A binder to this site on bacterial 6-carboxy-5,6,7,8-tetrahydropterin synthase had to solve a problem of mixed chemistry. The surface is mostly loop, with aromatic and aliphatic side chains set among charges of both signs and exposed backbone. Covering the nonpolar parts risks burying polar groups without a partner.

Target sequence: MTQPLVRVTRRLHFNAAHRLYRPEWSDSRNAEVFGPCANPNWHGHNYEIDVTVEGPVHPETGYVMDLGHLKDLVNSSVIDDVDHRNLNLEVPWLEGLNPTTENFVVAIWKRIEPGMPEGVRLSRIVLWETPRNYVEYEGPPSPRTPSPRSPSPSAPEAEGS

Starting binder, a helical miniprotein of 63 residues: GLSPEEEAEYAKLARANPGLRDEARKMSDADRRARARKLFIENGVTNPEKLVDFFASMVELFQ

This is the structural model for those sequences.
Amino acid sequence: MTQPLVRVTRRLHFNAAHRLYRPEWSDSRNAEVFGPCANPNWHGHNYEIDVTVEGPVHPETGYVMDLGHLKDLVNSSVIDDVDHRNLNLEVPWLEGLNPTTENFVVAIWKRIEPGMPEGVRLSRIVLWETPRNYVEYEGPPSPRTPSPRSPSPSAPEAEGS
Amino acid sequence: GLSPEEEAEYAKLARANPGLRDEARKMSDADRRARARKLFIENGVTNPEKLVDFFASMVELFQ
């Protein structure tokens, strides 16, 4: 009997600081392109991240994936490296990357995806930089079974910057 | 703030010592500065005290 495919999402959070700039550009060009985000004072965000996986419901456990295992994977591959860190200067796997939310979510995908257990795929990441500003990423283009898109979850509670 | 050269020196050492930030969060301000100063001096950075101040300010940002 074929088991249904189900998507399961775990939401986690972390704090990190960044500056959006190109070191090879003049200060005036950076200010023109990135505005206040290029301010030389580093600023922090309370990020929220939804990690969605898809797979068959296991007939004995009723799980697609153990959510504790998913939490541990995301912590060990991402959050332990970025939480309370300067994204521009203190994260090895972000070296050379301007840490926009878009670039960040793609790098996060590459950290998490190799840890997926057999039969489970990484389906979607949603990353909130603030309660109102988010990006989503569904991985590189590839042939795959069509899946309906899930609606975005409600934004996290508002918090200070 | 740090010059581009000072940022590069800081970043190289911070990326090479990923556990340092976690250790520093558990220390007093004086102890985390002393630990960072030792690292920066041992590695011959151009302006160790400026990097120490920056390191401490990053820890304080998240306190």

Every structure and outcome here was computed, and none was measured at the bench. Each variant was built on the running best and compared with it.

## Variant 1: Tyr10 to Asn

In the binder's first helix, Tyr10 became Asn. The tyrosine had lain against the target's Leu89 and Glu90 and hydrogen-bonded to that glutamate.

The calculation strongly disfavored the change and gave no reliable placement of the binder. Asparagine can hydrogen-bond too, but it probably lacked both the reach and the ring surface needed here.

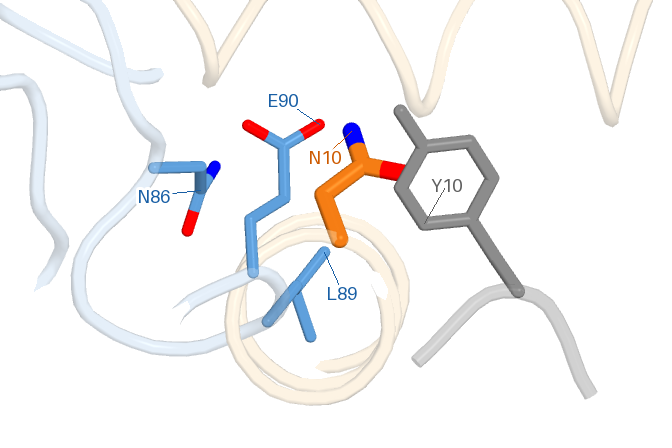
Tyr10 to Asn, overlaid on the earlier pose near Asn86, Leu89 and Glu90, with the old side chain gray, the new one orange and target residues blue. Here and below, any dashes link polar atoms that lie close in one sampled model; the discussion ignores those that don't recur across predictions.

## Variant 2: Positions 11, 25 and 58

Ala11 went to Val, Arg25 to Thr and Met58 to Glu. On the target, the alanine had touched Leu89, the arginine His84, and the methionine, from helix 4, Trp42 and Asn86.

This set was heavily disfavored, and the model could not settle on a complex. Burying a carboxylate beside tryptophan could be costly, as could putting β-branched residues in helices, but the effects were not separated.

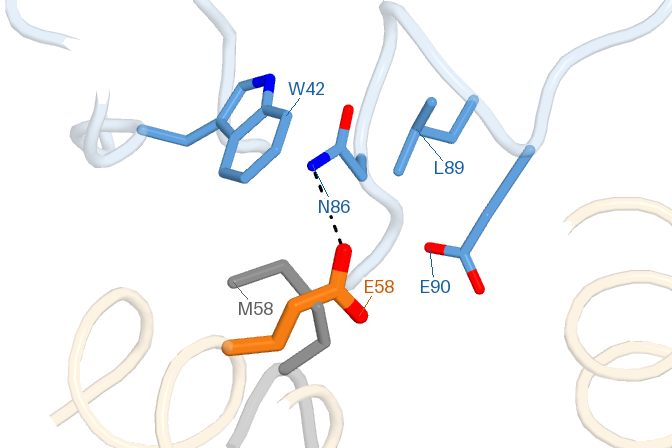
Met58 to Glu, with the target's Trp42, Asn86, Leu89 and Glu90.

## Variant 3: Positions 18 and 61

The changes were Pro18 to Gln and Leu61 to Arg. The proline's backbone, in helix 2, had hydrogen-bonded to the target's Arg85, while the leucine only grazed the target's Ala17 and Trp42.

The pair fared far worse in the calculation, leaving the binding geometry uncertain. Glutamine retains a backbone carbonyl, but losing proline's rigidity may have shifted it. Alternatively, arginine's charge may have suited its largely nonpolar neighbors poorly.

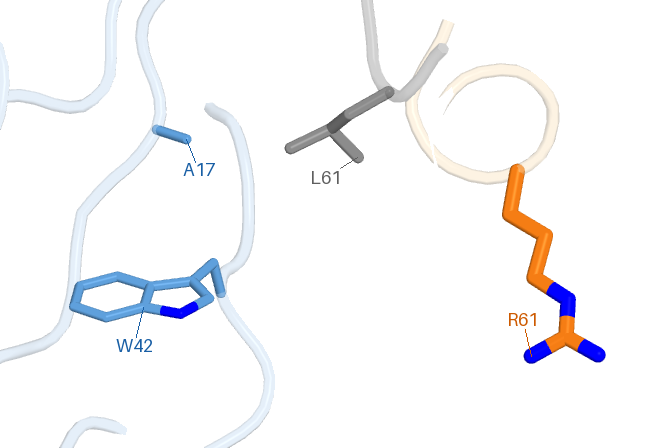
Leu61 to Arg, overlaid on the earlier pose beside the target's Ala17 and Trp42.

## Variant 4: Positions 22 and 62

Asp22 to Ser was combined with Phe62 to Val. The aspartate had formed a salt bridge with the target's Arg85. The phenylalanine, near the binder's C terminus, had rested against the target's Asn15, Ala16, Ala17, His84 and Arg85.

The calculation disfavored this by a wide margin, with no trustworthy docking. Arg85 stood to lose both a countercharge and an aromatic neighbor, and either loss might have been enough.

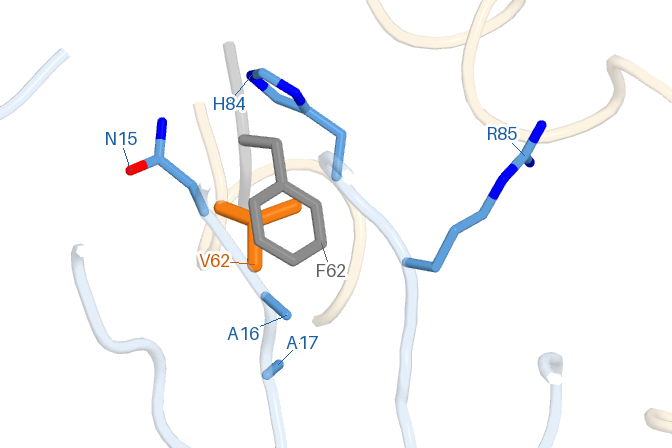
Phe62 to Val, among the target's Asn15, Ala16, Ala17, His84 and Arg85.

## Variant 5: Arg15 to Pro

Binder Arg15 was changed to Pro. From helix 1, the arginine had stretched along the target's Leu89 through Pro92, hydrogen-bonded to the Asn88 backbone and paired with Glu95.

Proline was disfavored. The complex held together in the model, but the new residue touched only Glu90 and Pro92. Its short ring has no hydrogen-bond donor or charge, which likely explains the decline, and it may also have strained the helix.

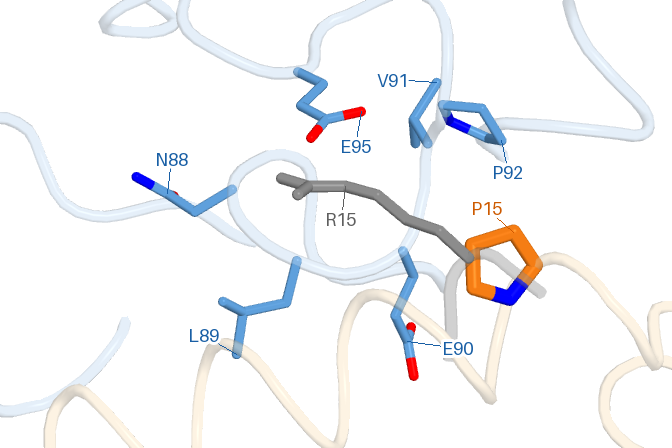
Arg15 to Pro, with the target's Asn88 through Pro92 and Glu95.

## Variant 6: Positions 21 and 25

In helix 2, Arg21 became Lys and Arg25 became Leu. The first arginine had leaned on the target's Arg85 and made a salt bridge to Glu90, and the second had touched the target's His84.

The calculation favored the pair, making it the running best. Lys21 preserved the old contacts and added a hydrogen bond to the His84 backbone, while Leu25 remained against that histidine. The new bond may have helped, as may shedding a positive charge near Arg85, but neither change was tested alone.

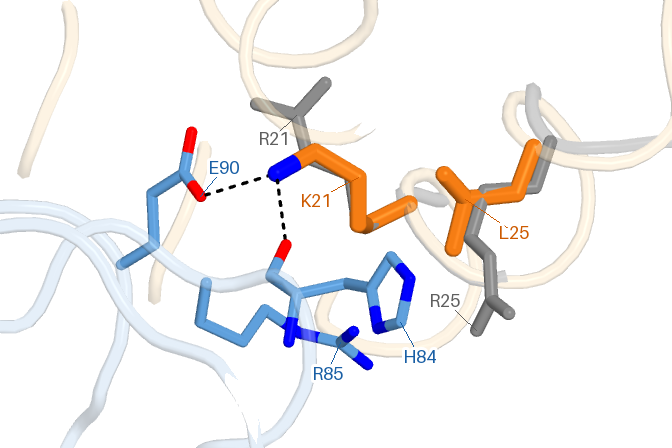
Arg21 to Lys and Arg25 to Leu, facing the target's His84, Arg85 and Glu90.

## Variant 7: Leu61 to Phe

Leu61, in helix 4, was changed to Phe. The leucine had made only glancing contact with the target's Ala17 and Trp42.

Phenylalanine was favored and was carried forward. Its ring lay against the target's Ala17, His43 and Gly44. Alanine and glycine leave room for a neighbor to approach the backbone, and a broad, uncharged ring probably filled space that leucine had left open.

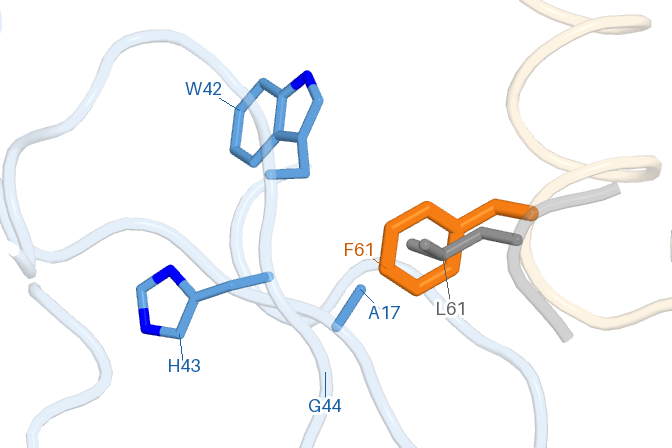
Leu61 to Phe, with the target's Ala17, Trp42, His43 and Gly44.

## Variant 8: Positions 6, 11 and 19

This variant combined Glu6 to Asp, Ala11 to Ser and Gly19 to Ala. Of the old residues, only Ala11 had consistently touched the target, at Leu89.

The calculation had no real preference, so the running best stood. Ser11 stayed against Leu89 and hydrogen-bonded to its backbone, while Asp6 and Ala19 made no lasting contact. Binder Glu7 also reached Leu89, and binder Arg15 exchanged its Glu95 salt bridge for a hydrogen bond to the target's Val91 backbone. Gains and losses may simply have balanced.

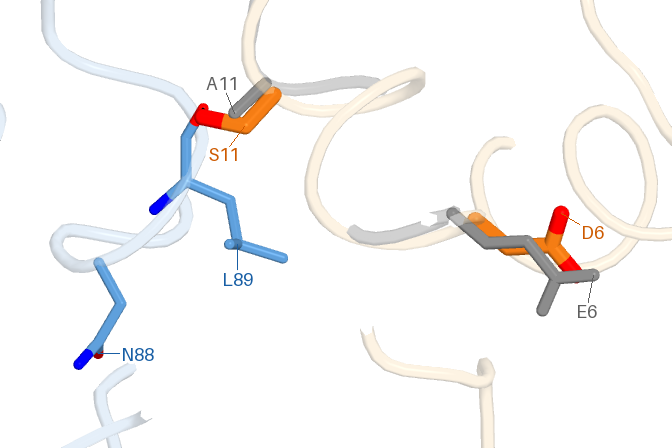
Ala11 to Ser and Glu6 to Asp, with the target's Asn88 and Leu89.

## Variant 9: Positions 11 and 19

Ala11 to Ser and Gly19 to Ala were then tried with Glu6 retained. As before, the alanine had touched the target's Leu89, and the glycine had no regular partner.

This version was sharply disfavored, and its placement was unreliable. The contacts did not explain why, since it differed from the previous variant only at a position without steady target contact.

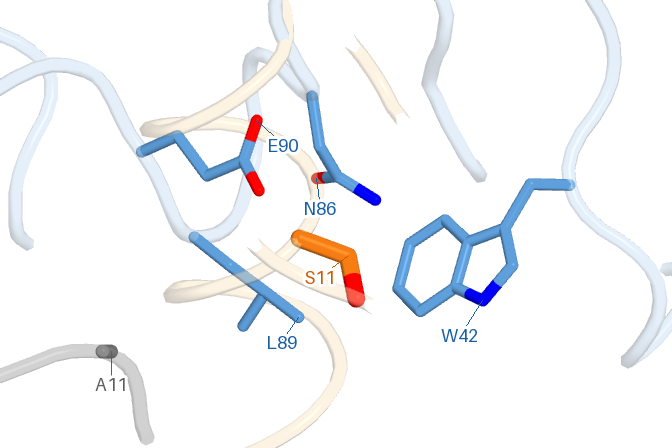
Ala11 to Ser, overlaid on the earlier pose near the target's Trp42, Asn86, Leu89 and Glu90.

## Variant 10: Positions 7, 21 and 25

Glu7 went to Asp, Lys21 to Leu and Leu25 to Val. The glutamate had hydrogen-bonded to the target's Tyr21. The lysine had engaged the target's His84 backbone, Arg85 and Glu90, and the leucine had touched His84.

The calculation came down heavily against the set and found no convincing arrangement. Leucine cannot supply lysine's salt bridge or hydrogen bond, though the shorter side chains at 7 and 25 could also have fallen short of their partners.

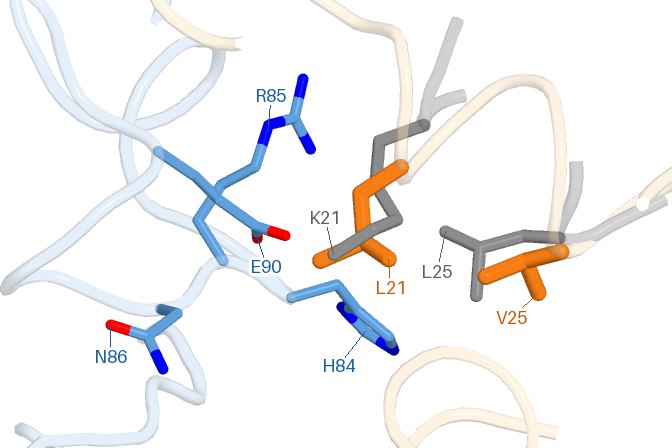
Lys21 to Leu and Leu25 to Val, overlaid on the earlier pose beside the target's His84, Arg85, Asn86 and Glu90.

## Variant 11: Positions 10 and 15

Tyr10 to Phe accompanied Arg15 to Lys. The tyrosine had covered the target's Leu89 and hydrogen-bonded to Glu90, and the arginine had spanned Asn88 through Pro92 and reached Glu95.

Though chemically conservative, the pair was strongly disfavored, with no dependable complex. A ring and a positive charge were evidently not enough, which suggested that the tyrosine hydroxyl, the branched guanidinium group or both mattered.

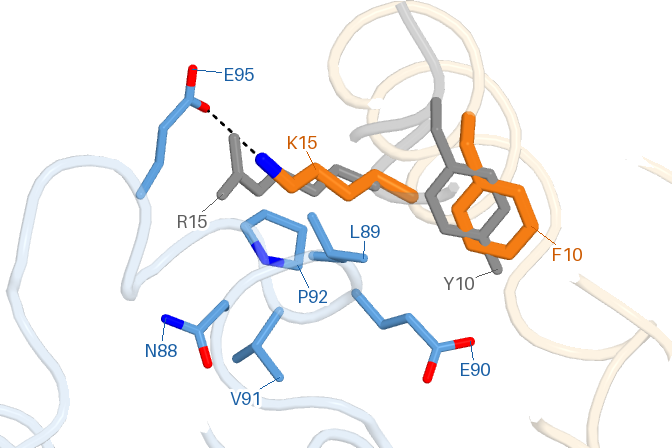
Arg15 to Lys and Tyr10 to Phe, with the target's Asn88 through Pro92 and Glu95.

## Variant 12: Ala11 to Ser

Ala11 to Ser was tested alone. The alanine's methyl group had sat against the target's Leu89.

Serine was neither favored nor disfavored, and the running best was kept. It retained the contact and again hydrogen-bonded to the Leu89 backbone. A new hydrogen bond need not be a net gain, because the hydroxyl must give up water, and serine supports a helix less well than alanine.

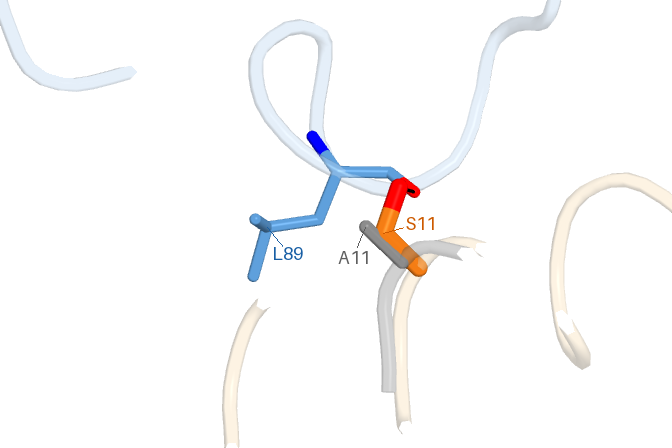
Ala11 to Ser, beside the target's Leu89.

## Variant 13: Positions 7, 15 and 62

The changes were Glu7 to Gln, Arg15 to Phe and Phe62 to Ser. On the target, the old residues had respectively engaged Tyr21, the stretch from Asn88 to Glu95, and Asn15 through Ala17 together with His84 and Arg85.

The variant was greatly disfavored, and the model could not place it with assurance. Removing hydrogen-bond donors at 15 and a ring at 62 plausibly weakened separate parts of the predicted interface at once, though no single change could be blamed.

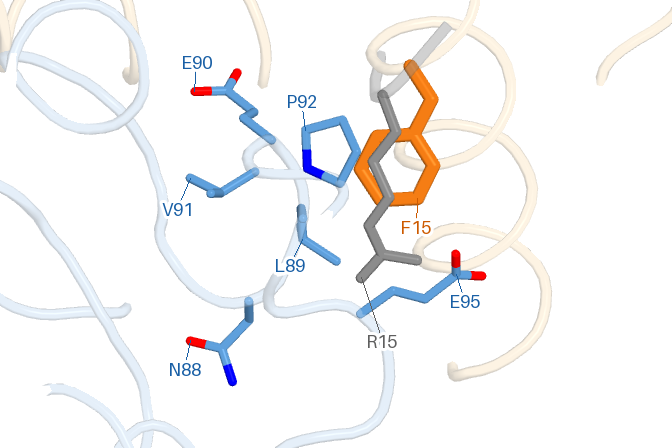
Arg15 to Phe, with the target's Asn88 through Pro92 and Glu95.

## Variant 14: Positions 6, 11 and 28

Glu6 to Asp and Ala11 to Ser were joined by Ser28 to Asn, in a binder loop. Ala11 had touched the target's Leu89, while the other two had no persistent contact.

This combination was favored by the calculation and became the running best. Ser11 hydrogen-bonded to the Leu89 backbone, binder Glu7 gained contact with Leu89, and binder Arg15 traded the Glu95 salt bridge for a bond to the Val91 backbone. Variant 8 had shown the same shifts without benefit, so they did not explain the gain. Asp6 and Asn28 made no steady contact, and an effect on the binder's own conformation remained a guess.

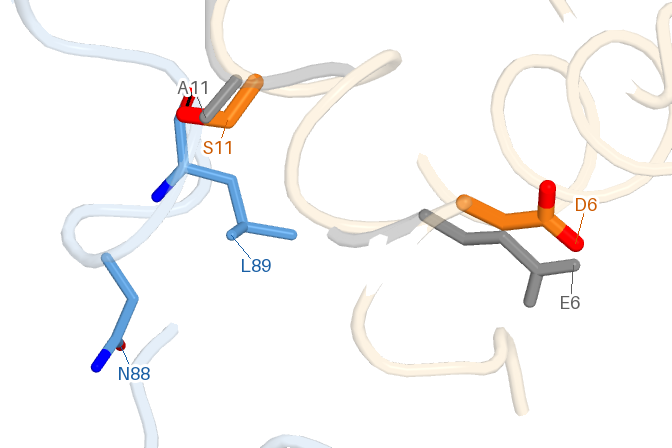
Ala11 to Ser and Glu6 to Asp, near the target's Asn88 and Leu89.

## Variant 15: Positions 14, 21 and 62

Ala14 became Arg, Lys21 became Thr and Phe62 became Asn. The alanine had sat against the target's Glu90, and the lysine had paired with that glutamate while contacting His84 and Arg85. The phenylalanine had bridged from those last two residues to Asn15 through Ala17.

The calculation strongly disfavored the set and left the docking unresolved. Arginine might have paired with Glu90, but it may have been too bulky there, and the other changes removed a charge and a broad ring.

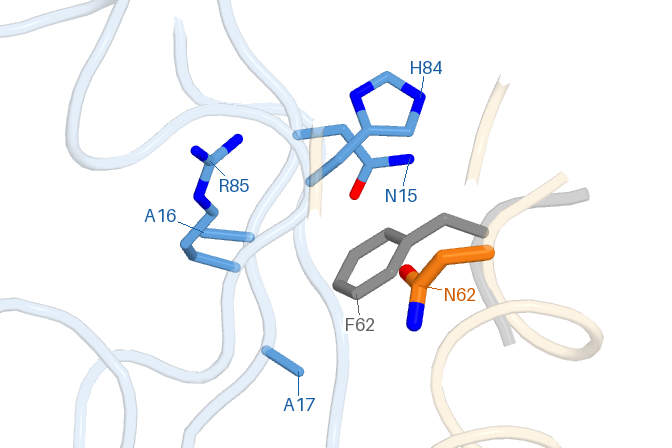
Phe62 to Asn, overlaid on the earlier pose among the target's Asn15, Ala16, Ala17, His84 and Arg85.

## Variant 16: Arg15 to Gln

Binder Arg15 was changed to Gln. In the running best, the arginine hydrogen-bonded to the backbone of the target's Asn88 and Val91 and lay along Leu89 through Pro92 and Glu95.

Glutamine was disfavored by a large margin. It hydrogen-bonded to the Leu89 backbone and Glu95 and still touched Glu90, Val91 and Pro92, but arginine's backbone bonds were gone. Binder Glu7 also lost Leu89, and binder Phe61 lost a contact it had by then made with the target's Trp42. The shorter, neutral side chain probably could not anchor this loop, letting the binder shift.

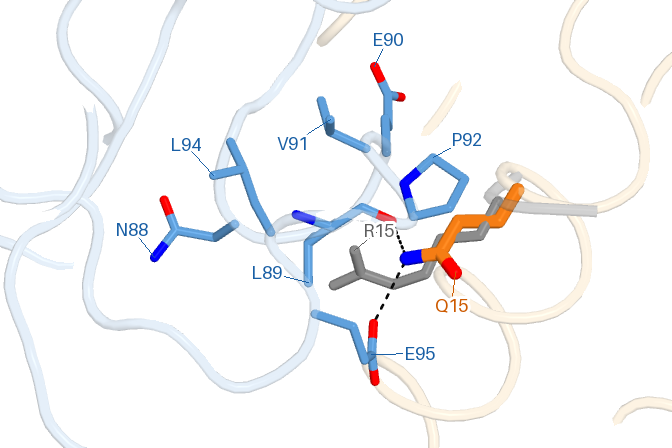
Arg15 to Gln, with the target's Asn88 through Pro92, Leu94 and Glu95.

## Variant 17: Positions 54 and 62

In helix 4, Phe54 and Phe62 each went to Leu. Phe54 had rested on the target's Trp42 and Leu89, and Phe62 on Asn15 through Ala17, His84 and Arg85.

The calculation heavily disfavored the pair. Leu54 made no steady target contact, Leu62 lost Asn15 but kept the rest, and binder Glu7 slipped off Leu89. Both positions stayed hydrophobic, so the lost size and flatness of one or both rings was the likely cause.

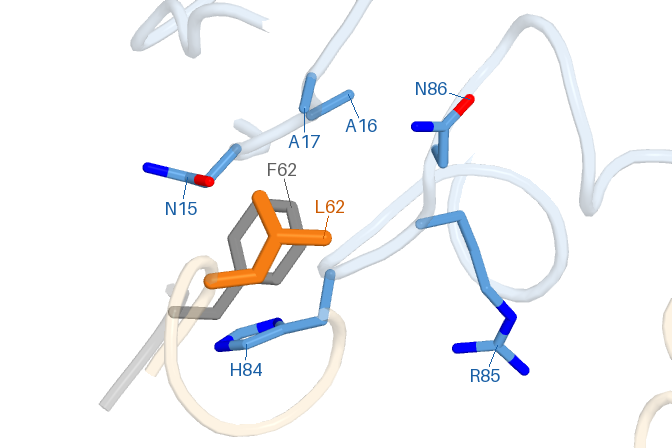
Phe62 to Leu, with the target's Asn15 through Ala17 and His84 through Asn86.

## What the target wants

The best design overall was variant 14, which carried Asp6, Ser11, Lys21, Leu25, Asn28 and Phe61. The calculation strongly favored it over the start and modelled its interface with confidence.

Final sequence: GLSPEDEAEYSKLARANPGLKDEALKMNDADRRARARKLFIENGVTNPEKLVDFFASMVEFFQ

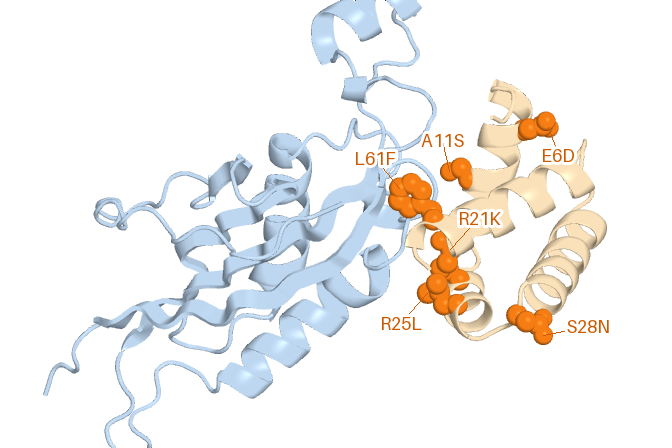
The final complex, with the target pale blue, the binder pale orange and side chains that differ from the start as orange spheres.

Along the target's Asn88 to Glu95, the predictions favored side chains combining reach with hydrogen bonding. Binder Arg15 read the exposed backbone, and Tyr10 covered Leu89 while bonding to Glu90. Each suffered when replaced alone. Small residues sat between them, Ala or Ser at 11 and Ala at 14, while Glu7 reached the target's Tyr21.

Around the target's His84, Arg85 and Glu90, the favored arrangement had complementary charges, Lys21 and Asp22, flanked by Pro18 and Leu25. On helix 4 it was bulky and nonpolar, with Phe54 and Met58 against the target's Trp42, Phe61 against Ala17 and Trp42 through Gly44, and Phe62 between the Asn15 strand and His84. Of these, only Phe61 was shown to help by a change made alone.

The predictions argued against shortening Tyr10 or Arg15. On the weaker evidence of combined changes, they also argued against neutralizing 21 or 22, putting charge at 58 or 61, and shrinking the rings at 54 and 62.